Nanobody designs against a phosphoesterase

The target was a phosphoesterase, shown here as a sequence that may be one domain of the protein.

Target: MKIGLISDTHDNIRNIEIATEIFAERKVDLIIHAGDITTPEAVEAFSDSIRVIGVLGNNDVDIKGLTNAFQKIKGELRGDFCEIEQDGLLIAVYHGTEFKRRESIIQSGKYDVVVYGHTHKTENNIVGNKTMVINPGTANGWFFGYRATAAILDTITKECEFVDL
Starting nanobody: QVQLVESGGGLVQAGGSLRLSCAASGFTFTIEGGAWYRQAPGKEREWVAAIMWSGGTTRYADSVKGRFTISRDNAKNTVYLQMNSLKPEDTAVYYCNVRFIISRRGTADYWGQGTQVTVSA

Predicted structure:
Amino acid sequence: MKIGLISDTHDNIRNIEIATEIFAERKVDLIIHAGDITTPEAVEAFSDSIRVIGVLGNNDVDIKGLTNAFQKIKGELRGDFCEIEQDGLLIAVYHGTEFKRRESIIQSGKYDVVVYGHTHKTENNIVGNKTMVINPGTANGWFFGYRATAAILDTITKECEFVDL
Amino acid sequence: QVQLVESGGGLVQAGGSLRLSCAASGFTFTIEGGAWYRQAPGKEREWVAAIMWSGGTTRYADSVKGRFTISRDNAKNTVYLQMNSLKPEDTAVYYCNVRFIISRRGTADYWGQGTQVTVSA
Repeated sequence: MKIGLISDTHDNIRNIEIATEIFAERKVDLIIHAGDITTPEAVEAFSDSIRVIGVLGNNDVDIKGLTNAFQKIKGELRGDFCEIEQDGLLIAVYHGTEFKRRESIIQSGKYDVVVYGHTHKTENNIVGNKTMVINPGTANGWFFGYRATAAILDTITKECEFVDL
Repeated sequence: QVQLVESGGGLVQAGGSLRLSCAASGFTFTIEGGAWYRQAPGKEREWVAAIMWSGGTTRYADSVKGRFTISRDNAKNTVYLQMNSLKPEDTAVYYCNVRFIISRRGTADYWGQGTQVTVSA
């Protein structure tokens, strides 16, 4: 399965639409949003042809509006942390707001993949000879002084590719 | 050809103020936003502040929050950086960066030549 990873969109509707088009072209089956979305309109900018699972970031304050918007696109908003099992991989998703909590999840040895955001910096590393730690960067990018990025994880090959937006 | 012209740099004593300007010309594309970067001698260029052209939302590096204010004048296609309470560590060449929307999926970044800011103790 191919999983699209996106984070820190911060209401950049244009880049959400670009990312969704790229994910469709690359035959992505699932999108994970690692938080800081931050409006219902940003959620609705995702295509409903690819299922979206999101977690809350530190700037996601309209929880009811975001939850309703995820339902409209037939996706799910799963609070501030979730676990996904796919193709034998246990995947943790956490925005990364609390540094100690992020490090505890990464260092636990429990997960095959940890997806996080918050720092706006891309990351693809192995920790403890097991845990693949991925940050897709910020999909907003330029406004924070970074390139705009997303990522594609192949759960079969365990490879992660970064995509420019 | 797109051109970005920075002005307003110079020498100032610590605690002083400067206002940088960056005027954009020679384009037909829509401006998405403006930003300021700086590069001190022997250091990498670092992001300082950014402003979205529509709506005027701003962001700042932690090192300048509360002292610097980014603004824009949409009619003049100009971005500004008001720098107050200047410190010697603010000494750098300041670069304007303007991002344009050039197509449905495409953007382009343009850079000014830079303006020197020197803050004496």

Every structure and every verdict on binding below was computed, and none was measured.

The first design carried three mutations, A35L in CDR1, A50M in CDR2 and R99V in CDR3, counting residues sequentially along the chain. It was predicted to bind far worse than the starting nanobody, which remained the working design. There, the binder's A35 and R99 lay against the target's W142, and A50 lay against F143. The variant gave no trustworthy placement on the target, so its new contacts could not be read. The larger side chains at 35 and 50 may have crowded the target's aromatic rings.

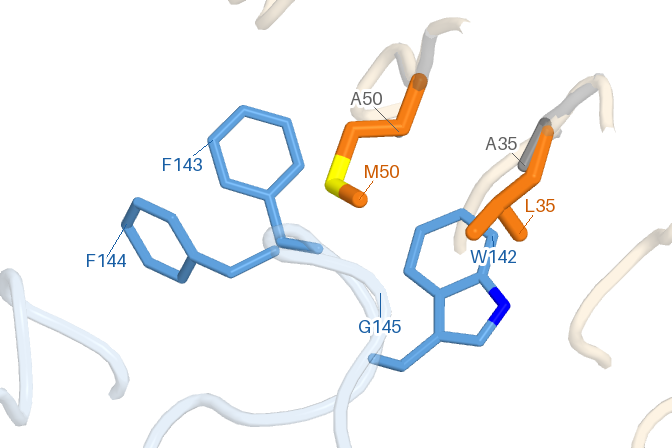
Close-up of A35L and A50M laid onto the earlier design's pose, near the target's W142, F143, F144 and G145, with old side chains gray, new ones orange and target residues blue. The close-ups each come from a single predicted structure, whose polar contacts are dashed; a bond that most other predictions lack is treated as absent in the text.

The next design paired G33Y in CDR1 with R104W in CDR3. It underperformed the working design in silico by a wide margin and was dropped. G33 had only grazed W142, while R104 formed a salt bridge with the target's E21 and a hydrogen bond from its backbone to R14. Again no reliable pose emerged. Tryptophan carries no positive charge to answer E21, which may have contributed.

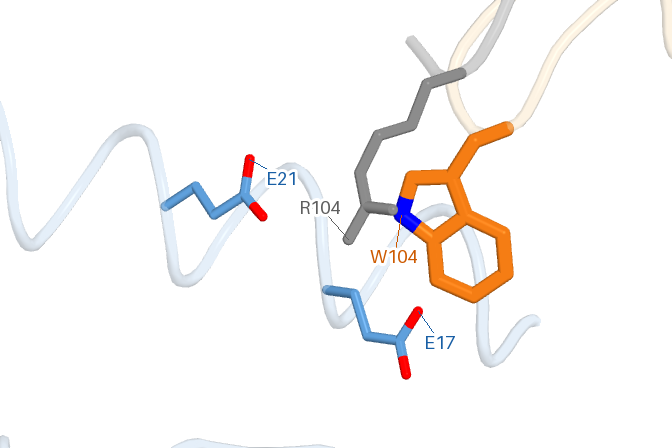
Close-up of R104W, with the target's E17 and E21.

E32K in CDR1 and D109N in CDR3 were then tried together. The pair was predicted to be strongly deleterious, so the working design was unchanged. Before mutation, E32 made slight contact with the target's N12, and D109 with W142. The model could not place the variant dependably. Both mutations altered charge, but such marginal contacts do not explain so large a drop.

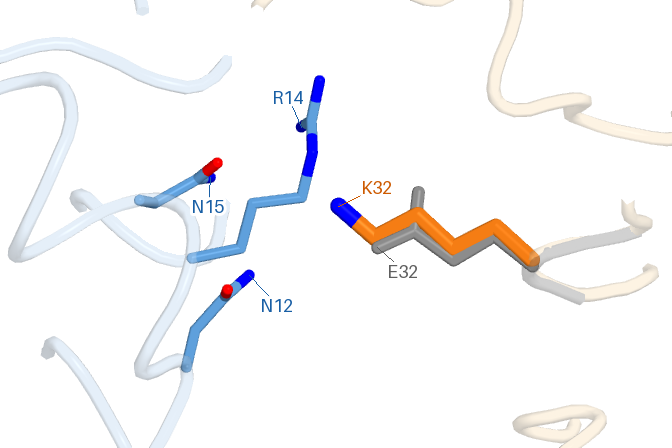
Close-up of E32K laid onto the earlier design's pose, with the target's N12, R14 and N15.

Another design combined I51Y in CDR2 with S103V in CDR3. By the score it was far inferior, and neither mutation was kept. I51 had lightly touched W142 and F143, and S103 had lightly touched R14. The predicted complex was too uncertain to show what replaced those contacts. Tyrosine is bulkier than isoleucine and may have fitted poorly beside the aromatic residues, though the pair was not separated.

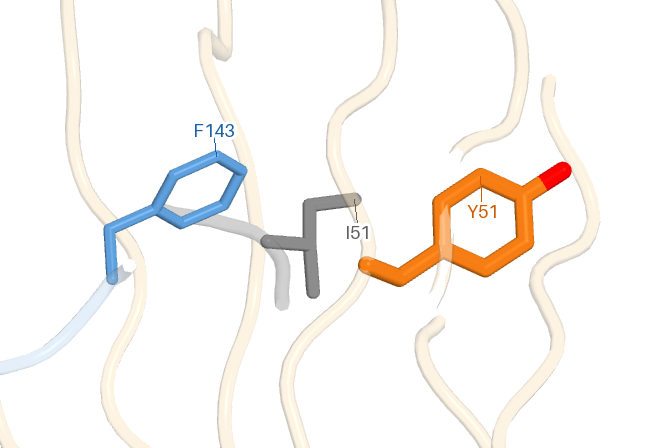
Close-up of I51Y, with the target's F143.

Positions 33 and 104 were revisited with G33S and R104G. This design, too, was predicted to bind far worse, and the starting nanobody was still the one to beat. Glycine has no side chain with which to keep the salt bridge that R104 made to E21, a plausible part of the loss. With no dependable pose, the share owed to G33S stayed unknown.

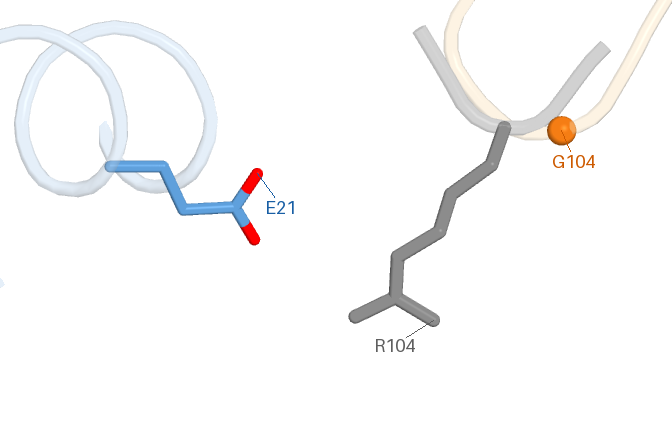
Close-up of R104G laid onto the earlier design's pose, with the target's E21.

Two CDR2 mutations followed, T57I and R59M. Together they outperformed the starting nanobody in silico, and both were carried forward in a new working design. I57 still lay against F143, and M59 still covered F143 and F144, as T57 and R59 had. The framework residue W47 also gained contact with F143, including a hydrogen bond to its backbone. Less polar side chains probably suited this aromatic patch, though the two mutations were not tested apart.

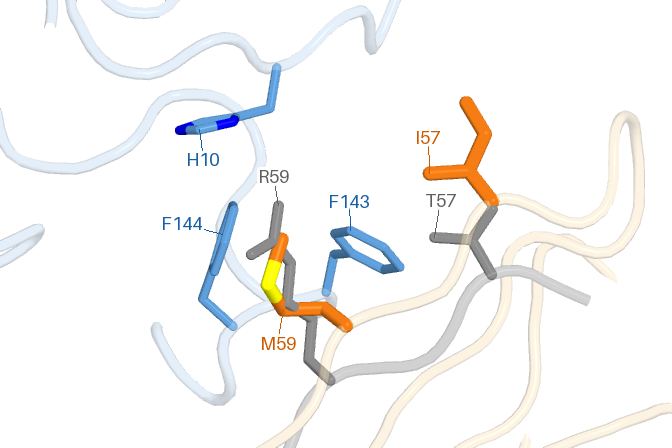
Close-up of T57I and R59M, with the target's H10, F143 and F144.

M59R, which restored the original arginine in CDR2, was joined by R105Y in CDR3. The combination was inferior by the score, and the working design kept M59 and R105. R59 again reached F143 and F144, but W47 lost its contacts with F143. R105 had lain against I18 and formed salt bridges with E21 and E25; Y105 kept the I18 contact and made a hydrogen bond to E21, plus one from its backbone to R14. Uncharged tyrosine could not replace the salt bridges, which may have mattered.

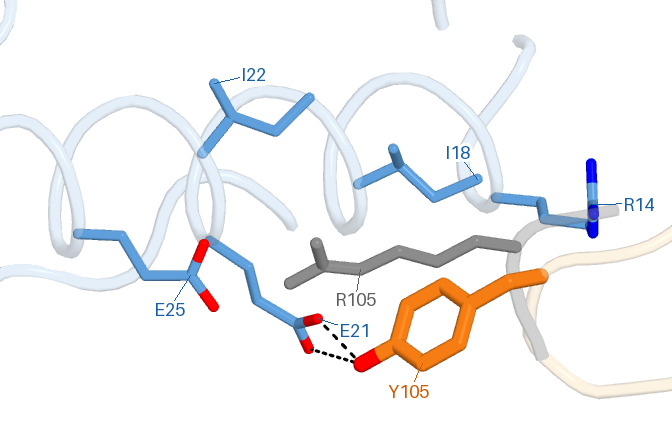
Close-up of R105Y, with the target's R14, I18, E21, I22 and E25.

The next three mutations were I57F and M59S in CDR2 and D109S in CDR3. As a set they were predicted to be beneficial, and all three entered the working design. F57 touched H10 and F144 as well as F143. S59 kept contact with F144 and its side chain formed a hydrogen bond to the backbone of F143, while W47 again lost its contacts with F143. S109, like D109, only skimmed W142. The broader aromatic contact from F57 is a reasonable explanation, but credit cannot be divided among the three.

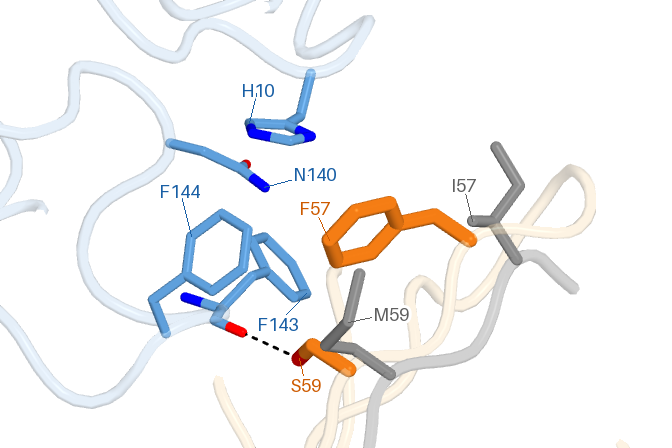
Close-up of I57F and M59S, with the target's H10, N140, F143 and F144.

R99G and I101L, both in CDR3, came next. The design was predicted to bind far worse, leaving the working design as it was. R99 had rested against W142 and I101 against the target's R14. No credible pose was found for the variant. Glycine removed the whole side chain facing W142, which may have hurt; leucine is close to isoleucine in size and polarity, so its part is harder to guess.

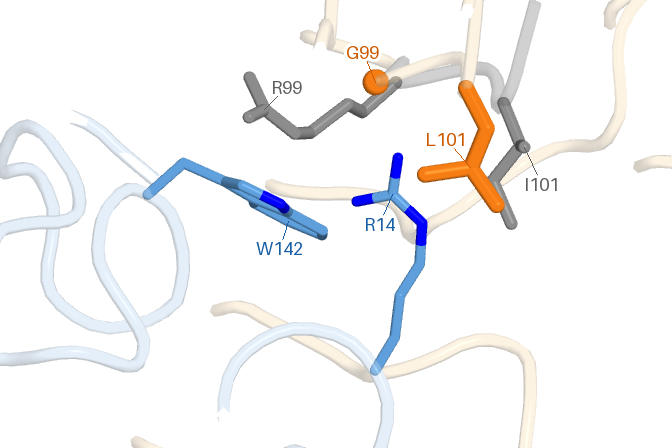
Close-up of R99G and I101L, with the target's R14 and W142.

One design brought together S59R in CDR2 and R99L and G106R in CDR3. It was far inferior by the score, and none of its mutations was retained. R59 lay against F143 and F144 but lacked the hydrogen bond S59 had made to the F143 backbone. L99 still met W142, and position 106 still only brushed R14. Elsewhere, E32 lost F143, M52 lost N12 and F57 lost H10. The bulky, charged arginine at 59 may have disturbed the neighboring contacts.

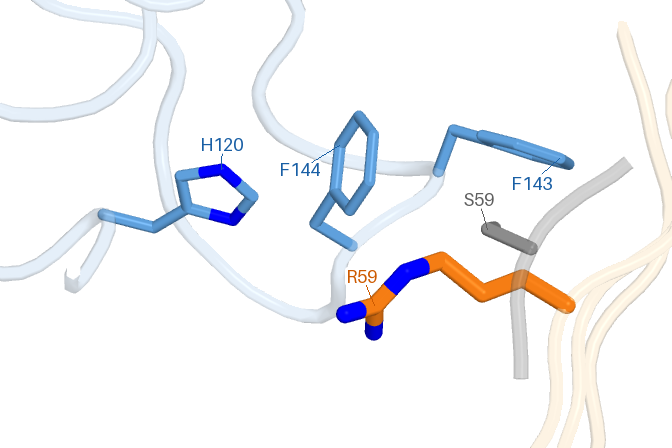
Close-up of S59R, with the target's H120, F143 and F144.

E32D in CDR1, I51V in CDR2 and R104K in CDR3 were all conservative changes. Even so, the design underperformed in silico, though less severely than many others, and the working design stood. D32 still lay against F143, V51 still touched it lightly, and K104 kept both the salt bridge with E21 and the backbone hydrogen bond to R14. The listed contacts therefore do not explain the decline.

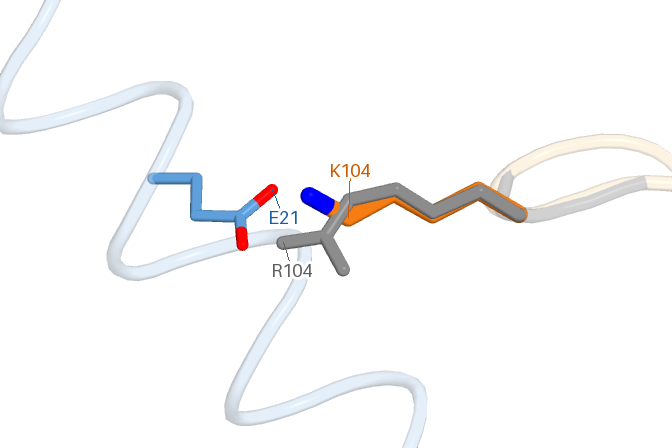
Close-up of R104K, with the target's E21.

R105F and S109A, both in CDR3, formed the next pair. They were predicted to be strongly deleterious and were not carried forward. F105 stayed against I18 and E21 but lost the salt bridges R105 had made with E21 and E25. A109 had no steady contact with the target, and N97 lost some of its contact with W142. The missing positive charge at 105 is a likely contributor.

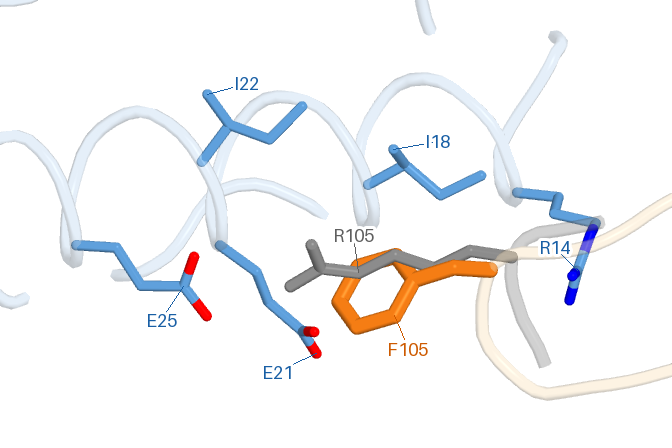
Close-up of R105F, with the target's R14, I18, E21, I22 and E25.

M52G in CDR2 was combined with R99K and T107P in CDR3. The result was predicted to bind far worse, so the working design held its place. M52 had lain against N12 and F143, R99 against W142, and T107 had just reached R14. The variant's pose could not be trusted. Glycine gave up the nonpolar bulk of M52, one possible cause among three mutations.

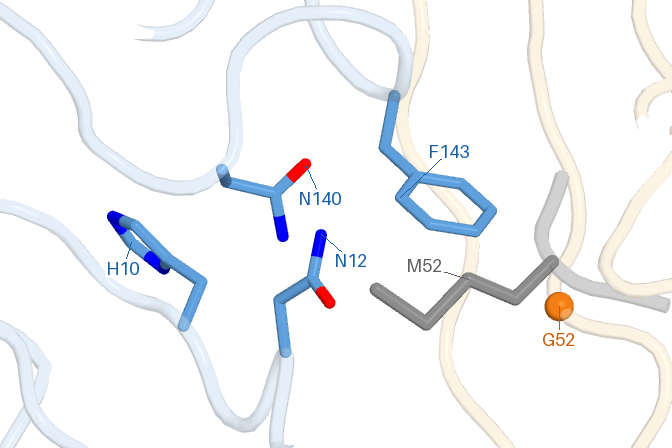
Close-up of M52G, with the target's H10, N12, N140 and F143.

I51V in CDR2 was next tested with N97W and R104L in CDR3. This set fell far behind the working design in silico and was discarded. W97 lay against W142 but lost the hydrogen bond made by N97. L104 lost both the salt bridge with E21 and the backbone hydrogen bond to R14. E32, A50 and M52 gained contact with W142, yet this did not rescue the score. Losing polar and charged partners may have outweighed the added contact.

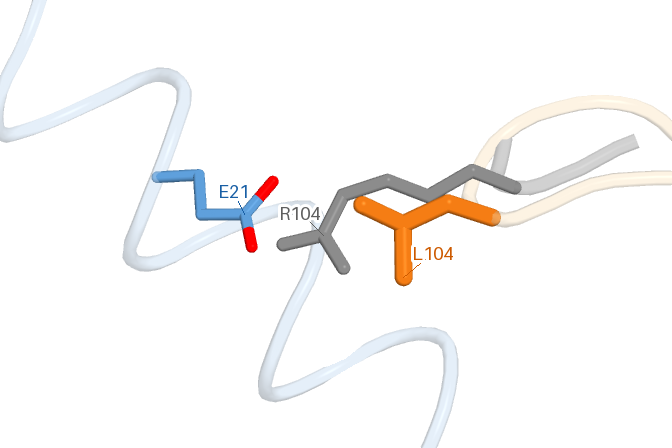
Close-up of R104L, with the target's E21.

Two acidic residues, N97E and S109D, were then introduced in CDR3. The design was far inferior by the score, and N97 and S109 stayed. E97 kept both the hydrogen bond and the close contact with W142, and D109 touched that residue as slightly as S109 had. The added negative charge may have been unfavorable, but the contacts themselves do not account for the result.

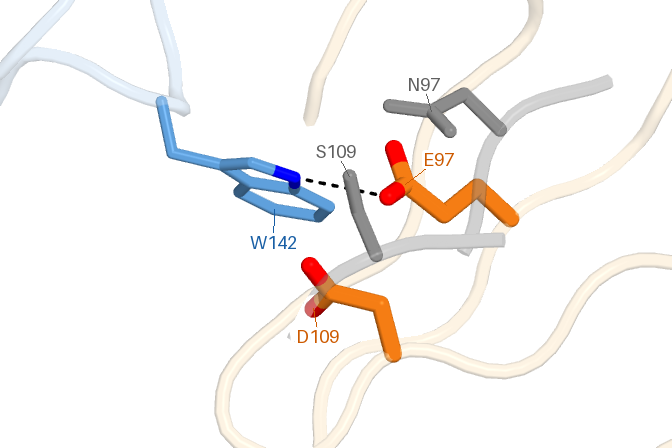
Close-up of N97E and S109D, with the target's W142.

The overall best was therefore the design carrying T57F, R59S and D109S relative to the start. It was predicted to bind far better than the starting nanobody, with moderate confidence in its interface.

Final nanobody: QVQLVESGGGLVQAGGSLRLSCAASGFTFTIEGGAWYRQAPGKEREWVAAIMWSGGFTSYADSVKGRFTISRDNAKNTVYLQMNSLKPEDTAVYYCNVRFIISRRGTASYWGQGTQVTVSA

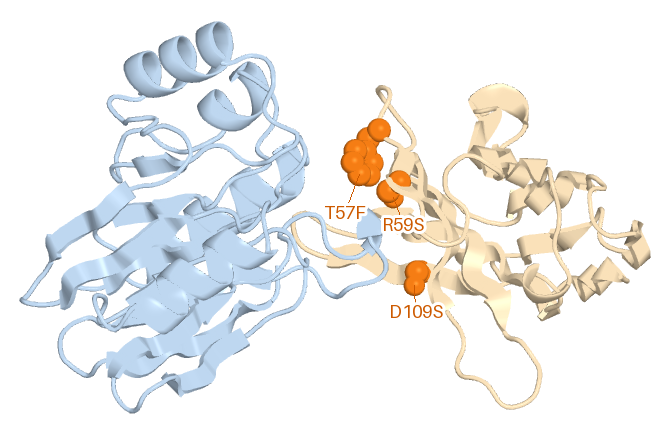
The whole final complex, with the target pale blue, the binder pale orange and the side chains that differ from the start shown as orange spheres.

For this target, the predictions favor a binder with two kinds of surface. CDR2 should meet the target's F143 and F144 with a large aromatic side chain at 57 and a small polar one at 59; arginine at 59 was present in the weaker design of each comparison, though never as the only difference. CDR3 should offer arginines at 104 and 105 to the acidic E21 and E25. Uncharged replacements there always accompanied a predicted loss, and even lysine at 104 appeared in a poorer design. Around W142, the predictions favor keeping A35, N97 and R99, and beside F143, A50 and M52. Bulk at 35 or 50, glycine at 52, and every replacement tried at 97 or 99 came with a large predicted drop. Because the mutations were tested in groups, these are preferences to test one at a time, not settled rules.